Student: The target is phosphopantetheine adenylyltransferase from Lactiplantibacillus plantarum, and the binder is a 92-residue minibinder.

Target sequence: MVTAVFPGSFDPITRGHLDMIQRASRLVDRLIVAVMVNTSKQPLFTMTEKVAMISDELTGLPNVEVQAATGLTVDFMASVHATVLVRGLRNEQDFGYERDIAWMNKSLDETIETICLIARPPYAYFSSSLIKEVAKMGADVSKYVPTAVAQKLHQRLGTDQHD

Starting binder: GKKESKKLRKEMRKFAALIEQIRLAYEDNGDYMPPEMSEDFKEELEDQYDFGKKELKKSDLYEKYKDFAKIVKNFLKRFDEENGDDDDDDDD

Predicted starting complex, target first:
Amino acid sequence: MVTAVFPGSFDPITRGHLDMIQRASRLVDRLIVAVMVNTSKQPLFTMTEKVAMISDELTGLPNVEVQAATGLTVDFMASVHATVLVRGLRNEQDFGYERDIAWMNKSLDETIETICLIARPPYAYFSSSLIKEVAKMGADVSKYVPTAVAQKLHQRLGTDQHD
Amino acid sequence: GKKESKKLRKEMRKFAALIEQIRLAYEDNGDYMPPEMSEDFKEELEDQYDFGKKELKKSDLYEKYKDFAKIVKNFLKRFDEENGDDDDDDDD
Repeated sequence: MVTAVFPGSFDPITRGHLDMIQRASRLVDRLIVAVMVNTSKQPLFTMTEKVAMISDELTGLPNVEVQAATGLTVDFMASVHATVLVRGLRNEQDFGYERDIAWMNKSLDETIETICLIARPPYAYFSSSLIKEVAKMGADVSKYVPTAVAQKLHQRLGTDQHD
Repeated sequence: GKKESKKLRKEMRKFAALIEQIRLAYEDNGDYMPPEMSEDFKEELEDQYDFGKKELKKSDLYEKYKDFAKIVKNFLKRFDEENGDDDDDDDD
């Protein structure tokens, strides 16, 4: 049984993240989407809200679950008996970071292998911060995030979309 | 010794936590990271690198610690390049 972890802040979950989750779910027996704390900024959504939003998008993926994670990724992986770490690559800069992180993680726990999936072109060009900025301007972001997530974004940002 | 090995492992874990936070911040911000945020991360990276270098000659894990210091140095260099700074490759 191969258990993998896909970590991220998911503030919020995007269609790019969901593409990675769907593709990774076909490569492993069990996939855990690990919602990590990003201490560099205030999150737009609480941990509970993120878990709920992600969980709602996983109904067609029976081998995928979402969990809140604290501490190091390697410690979380050990606690859930995962040996595969899944990351997405949008560009060369992502690769540089992921290579260095993979080296560090392997140094901490030799049982971990990192697998990187190449982002499809539409998803390589946007980030959660860019999506938030577009939503702050009142534009429809549903092509970047699931429709339910887009609605929650506009509600949280005070830019509710009118039909 | 055993105490020095524990201290080295603790520092490796602190660095791992830092680079995970940097990766999350970069992932969330795309190709642009606010200058104040990147400056704060750079200071923390430099502190970790300086501490690691200081401990290099005290550890019976010299070869393993040398690899750790190289990982930190490469990460710092890449971080500087991707945030628009001049190449800050001041090798020892």

How does the binder sit?

Tutor: All the structures and binding outcomes here are computed predictions, not measurements. The binder's first helix runs from target L72 and M104 to a polar pocket around target S9, K41 and S129. Its third helix lies along the target helix bearing Y97 and W103, and its second touches target S40.

Student: The first round combines A17→G and D67→I. Binder A17 grazes target L72, while D67, in the third helix, has no steady partner. Is this variant predicted to be the better binder?

Tutor: Yes, predicted better, so it becomes the reference, the design to beat. G17 still grazes L72, and I67 rests against target W103. Binder N74 gains a hydrogen bond to target D100, while binder M12 leaves target L108. A hydrophobic neighbor plausibly suits tryptophan, but neither substitution is tested alone.

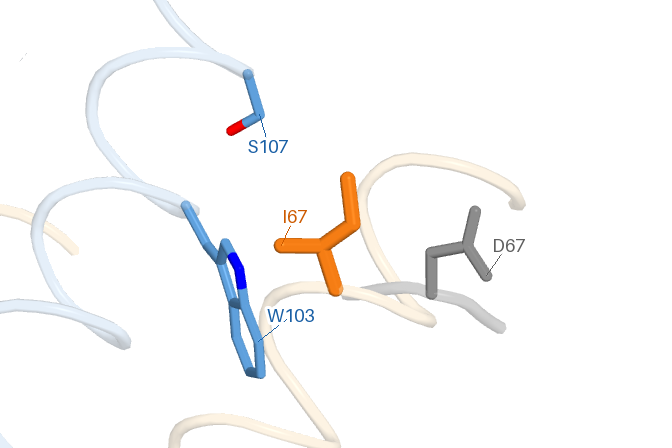
D67→I beside target W103 and S107, with the old side chain gray, the new one orange and target residues blue. Here and below, any dashes link polar atoms that lie close in one sampled model; the discussion ignores those that don't recur across predictions.

Student: Would Y32→N with N74→L disrupt binding? Binder Y32 is a loop residue with no lasting target contact, and N74 hydrogen-bonds to target D100.

Tutor: Yes, predicted binding suffers, and the reference stays. N32 has no partner either, and L74 only brushes D100. Leucine cannot hydrogen-bond to that carboxylate, a possible cause, though the loop change may contribute.

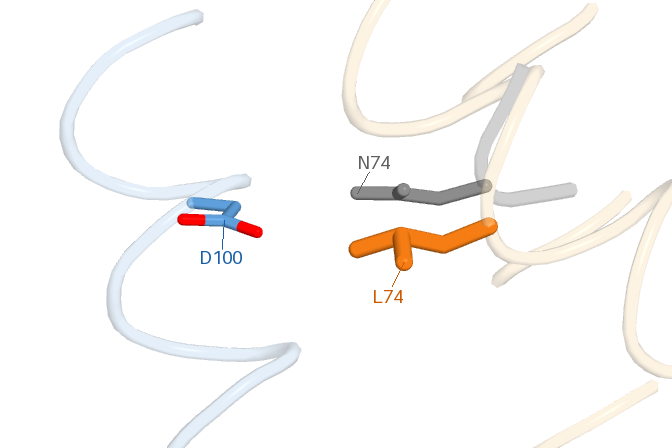
N74→L near target D100, with the old binder laid onto the new pose.

Student: Binder E20, in the first helix, touches target L72 and hydrogen-bonds to the side chain and backbone of target T73. Would E20→Q be an upgrade?

Tutor: No, a predicted downgrade, so it is dropped. Q20 keeps those bonds and adds one to target G71's backbone, while binder I67 loses target W103. The local contacts don't explain the decline.

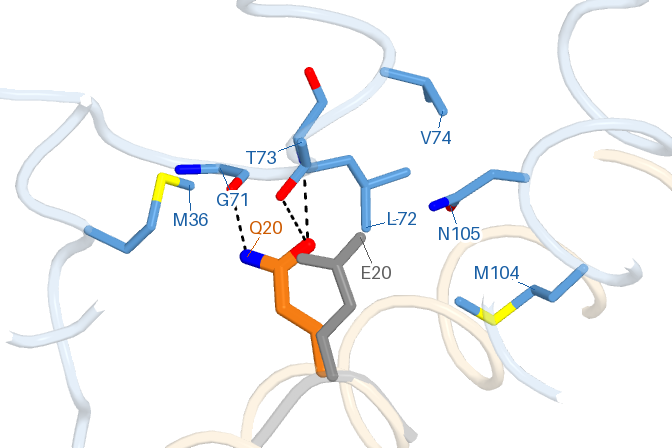
E20→Q among target G71, L72 and T73.

Student: Predict the outcome of A25→L with D28→E. Binder A25 skims target N38 and S40. Binder D28 hydrogen-bonds to target S9, N38, S127 and S129, and forms a salt bridge with target K41.

Tutor: Complex formation is predicted to be strongly disfavored, and both are dropped. L25 presses against target S40 and K41. E28 keeps the salt bridge but loses N38 and approaches the like-charged target D11. The pose shifts, suggesting that this pocket has little room for one or both larger residues.

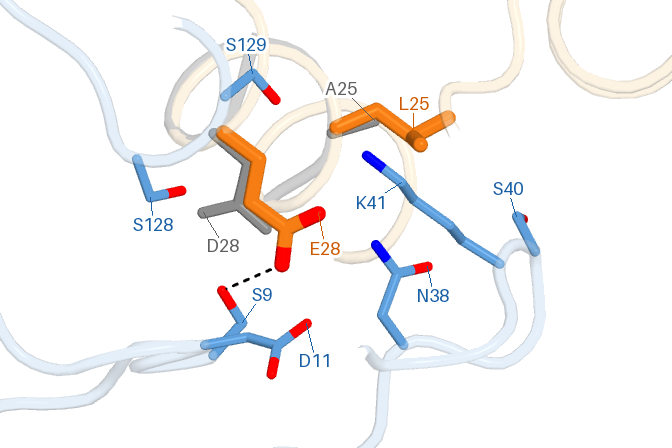
D28→E and A25→L near target S9, D11, S40 and K41.

Student: If the binder carried I19→H and A25→E, would binding get stronger? Its I19 lies against target M104, and A25 is just within reach of target N38 and S40.

Tutor: No, it is predicted to weaken sharply, so the reference holds. H19 still meets M104. E25 hydrogen-bonds to N38 and S40 and pairs with target K41, but binder D28 loses N38. Crowding at binder position 25 could explain this round and the previous one, although polar histidine may also suit methionine poorly.

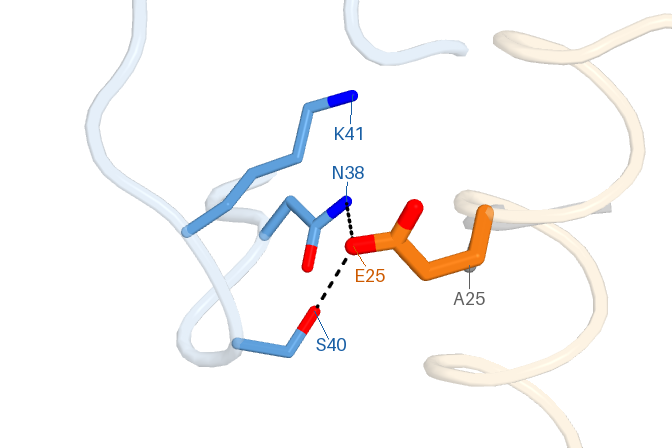
A25→E beside target N38, S40 and K41.

Student: Binder L24 nestles against target G8 and N38. Is L24→M predicted to bind better?

Tutor: No, predicted comparable, and leucine stays. M24 keeps N38 and trades G8 for target M36. The site seems to accept either similarly sized hydrophobic side chain.

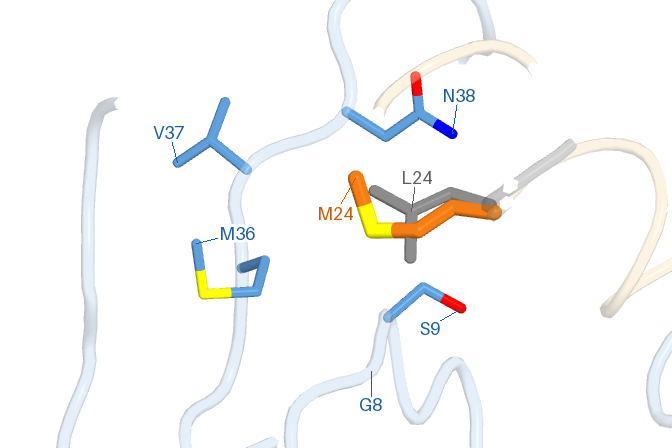
L24→M near target G8, M36 and N38.

Student: Would I19→V with Q21→G disrupt binding? Binder I19 contacts target M104, while Q21 hydrogen-bonds to target T39 and the backbone of target V37.

Tutor: Yes, the prediction is weaker binding, so neither is kept. V19 touches target I101 and M104, but G21 offers only a backbone bond to target S40. Losing glutamine's hold on that loop is a likely cost, and glycine can loosen a helix, though valine's share is unknown.

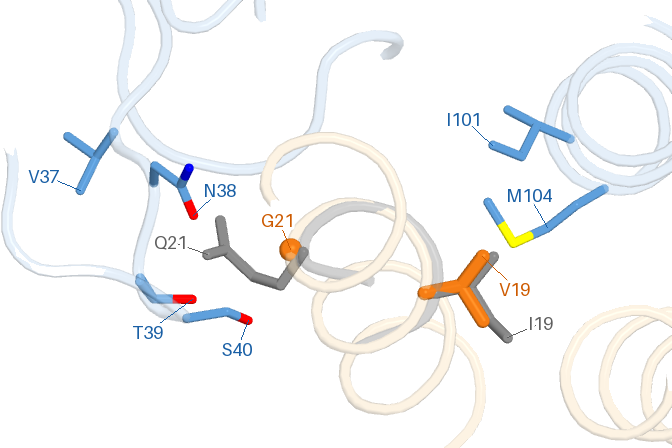
Q21→G and I19→V with target V37, T39, S40, I101 and M104.

Student: Binder Y26, late in the first helix, hydrogen-bonds to target Q93 and leans on target Y97. Suppose someone swapped in Y26→V. Is that an upgrade?

Tutor: Yes, a predicted upgrade, and the new reference. V26 gives up Q93 but keeps Y97, and binder D31 gains a hydrogen bond to target N91. Perhaps the smaller side chain lets the neighboring binder loop settle against the target.

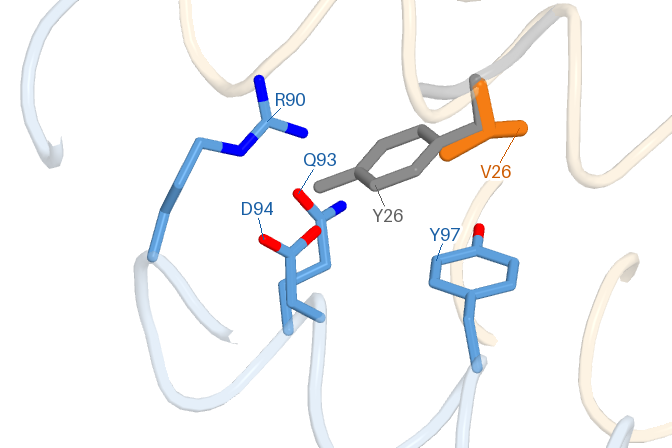
Y26→V beside target Q93 and Y97.

Student: Binder I71, in the third helix, sits against target D100 and M104. What does I71→K do to complex formation?

Tutor: It is predicted to be disfavored, so isoleucine stays. K71 forms a salt bridge with D100 but leaves M104, and binder N74 loses its hold on D100. The new charge pair apparently does not repay what it displaces.

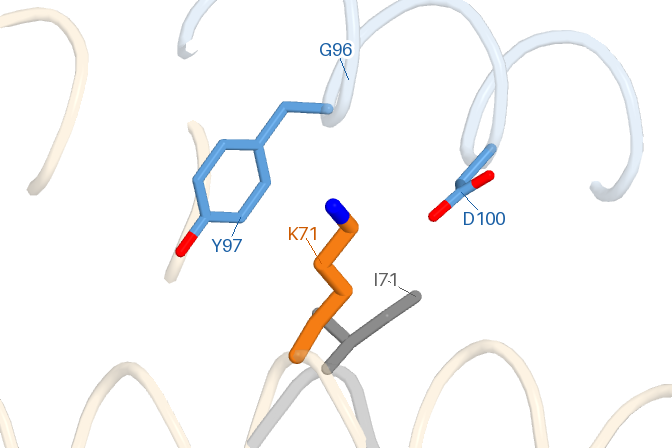
I71→K near target Y97 and D100, with the old binder laid onto the new pose.

Student: Binder F41, in the second helix, rests on target S40. Would F41→D strengthen binding?

Tutor: No, predicted binding weakens greatly, and F41 remains. D41 scarcely reaches S40, and binder K64 loses target S107. That seems little for such a large drop, so the ring may also support the binder's own fold.

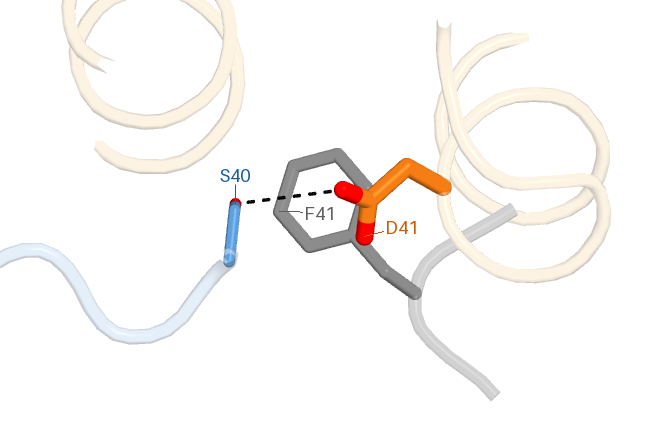
F41→D beside target S40.

Student: Is E20→Y predicted to make a better binder? Binder E20 still touches target L72 and hydrogen-bonds to target T73.

Tutor: No, predicted worse, so it is set aside. Y20 reaches target M104 and hydrogen-bonds to target N105, but the bonds to T73 vanish and binder A16 leaves L72. The extra bulk probably cannot replace that polar anchoring.

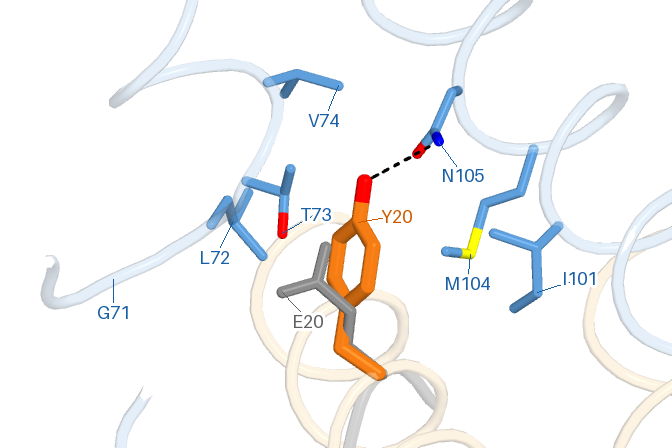
E20→Y among target L72, T73, M104 and N105.

Student: Binder E27 forms a salt bridge with target R87 and a backbone hydrogen bond to target R90. Would E27→W disrupt binding?

Tutor: Yes, binding is disrupted in the prediction, and glutamate stays. W27 keeps the backbone bond and lies against target Y97 and I101. Binder D28 takes over R87 but nears the like-charged target E98, and binder E20 loses contacts. An acid at position 27 seems the better partner for this arginine-rich spot.

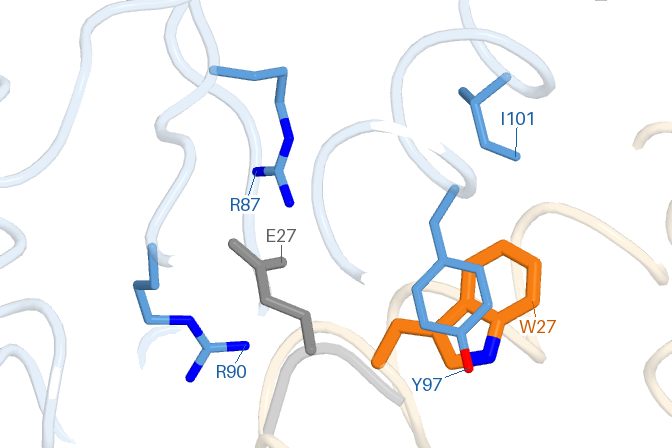
W27 from the E27→W substitution near target R87, R90, Y97 and I101.

Student: Binder R23 forms salt bridges with target D94 and E98 and touches target Y97 and I101, but it is also near target R87 and R90. Would R23→M be an upgrade?

Tutor: No, a predicted downgrade, so arginine is retained. M23 preserves the Y97 and I101 contacts without the salt bridges. Attraction to those acids evidently outweighs repulsion from the nearby arginines.

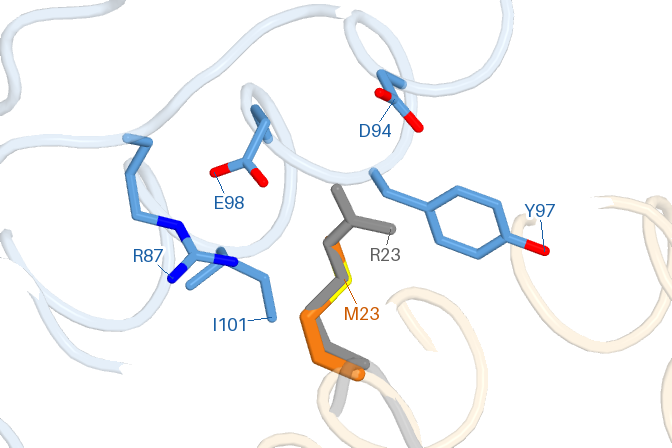
R23→M among target R87, D94, Y97, E98 and I101.

Student: Binder G30, in the loop after the first helix, lightly touches target R90 and S127. Predict the outcome of G30→I.

Tutor: Complex formation is predicted to be disfavored, and glycine stays. I30 meets target Y125 and S127, but binder D31 loses its bond to target N91. The turn may need a backbone shape that glycine adopts more easily.

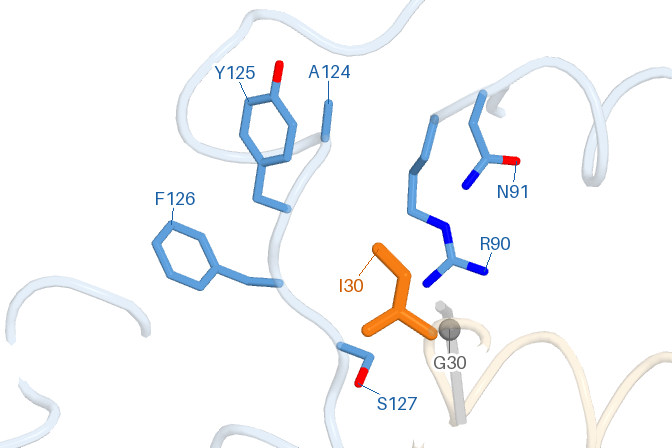
G30→I near target R90, N91, Y125 and S127.

Student: If the reference, now with V26, carried E20→Q, would binding get stronger? Binder E20 has the same contacts with target L72 and T73 as before.

Tutor: Yes, it is predicted to get stronger, and this becomes the reference. Q20 again adds a bond to target G71's backbone, which an amide can donate and a carboxylate cannot. Binder D28 also regains target N38. Yet Q20 made the same contacts when it fared worse alongside Y26, so they don't explain the reversal. The benefit may depend on the background or on variation between predictions.

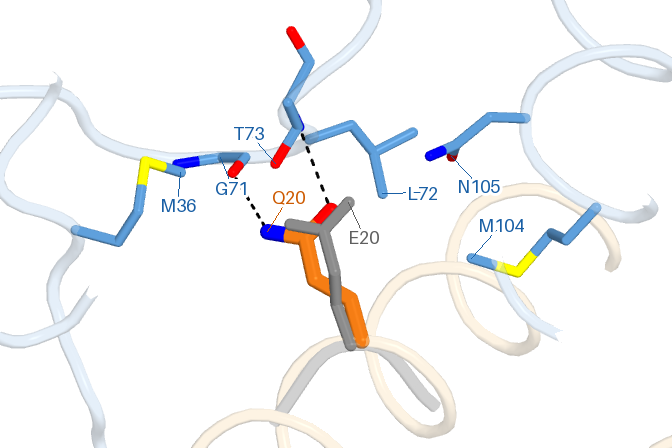
E20→Q beside target G71, L72 and T73.

Student: Binder A16, in the first helix, fits against target L72 and M104. Is A16→L predicted to be the better binder?

Tutor: No, predicted far worse, so alanine stays. L16 touches M104 and target L108, but both it and binder Q20 lose L72, and third-helix contacts slip too. Leucine probably acts as a wedge where there is room only for a small side chain.

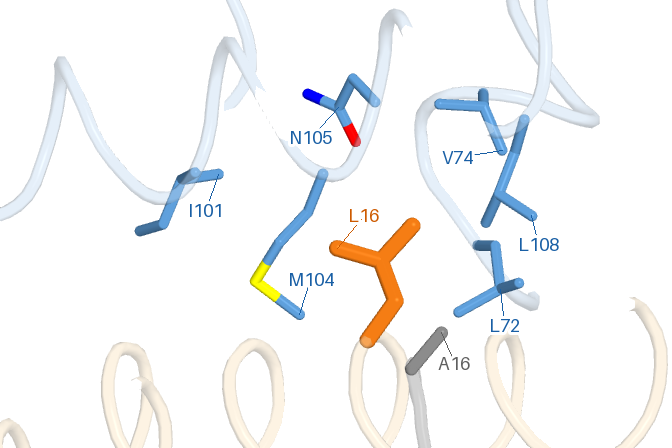
A16→L among target L72, M104 and L108.

Student: Would D28→F with N74→V disrupt binding? Binder D28 hydrogen-bonds to target S9, N38, S127 and S129, and binder N74 to target D100.

Tutor: Yes, severe disruption is predicted, and both are discarded. F28 trades that network for target G88 and R90, while V74 has no steady partner. The pose shifts, and binder R23 loses its salt bridge to target D94. Both sites probably prefer small polar residues, but their effects cannot be separated.

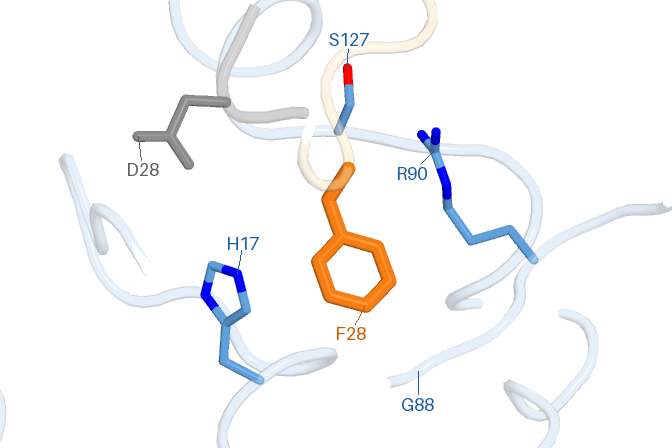
D28→F near target G88, R90 and S127, with the old binder laid onto the new pose.

Student: Which design comes out best overall?

Tutor: The one carrying A17→G, E20→Q, Y26→V and D67→I. It is predicted to bind far better than the start, with a confidently modelled interface.

Final binder: GKKESKKLRKEMRKFAGLIQQIRLAVEDNGDYMPPEMSEDFKEELEDQYDFGKKELKKSDLYEKYKIFAKIVKNFLKRFDEENGDDDDDDDD

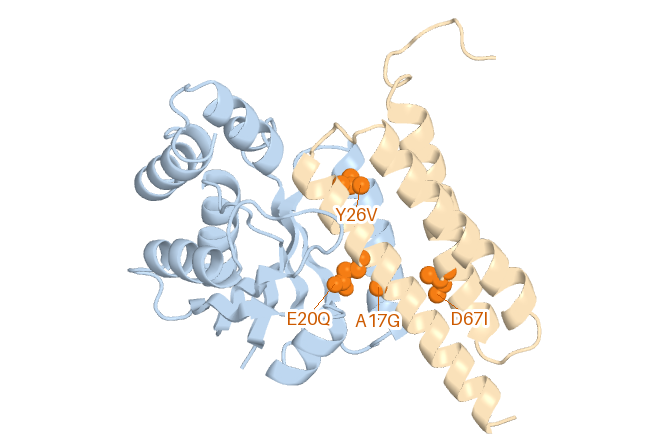
The whole final complex, with the target pale blue, the binder pale orange and side chains that differ from the start as orange spheres.

Student: What does this target want from a binder?

Tutor: The predictions favor a close-fitting first helix with well-placed polar anchors: binder R23 for target D94 and E98, binder E27 for target R87, and binder Q20 for target G71 and T73, though glutamine wins over glutamate only alongside V26. Paired substitutions also point, less firmly, to binder Q21 at target T39, binder D28 in the serine-lined pocket and binder N74 at target D100.

They favor hydrophobic binder residues of the right size: alanine at 16, leucine or methionine at 24, valine at 26, phenylalanine at 41, isoleucine at 71 by target M104, and probably isoleucine at 67 by target W103. They disfavor bulk at binder positions 16, 20 and 30, and probably at 25 and 28, as well as charge at 41 or 71. A new contact seldom appears to pay when it displaces an existing anchor.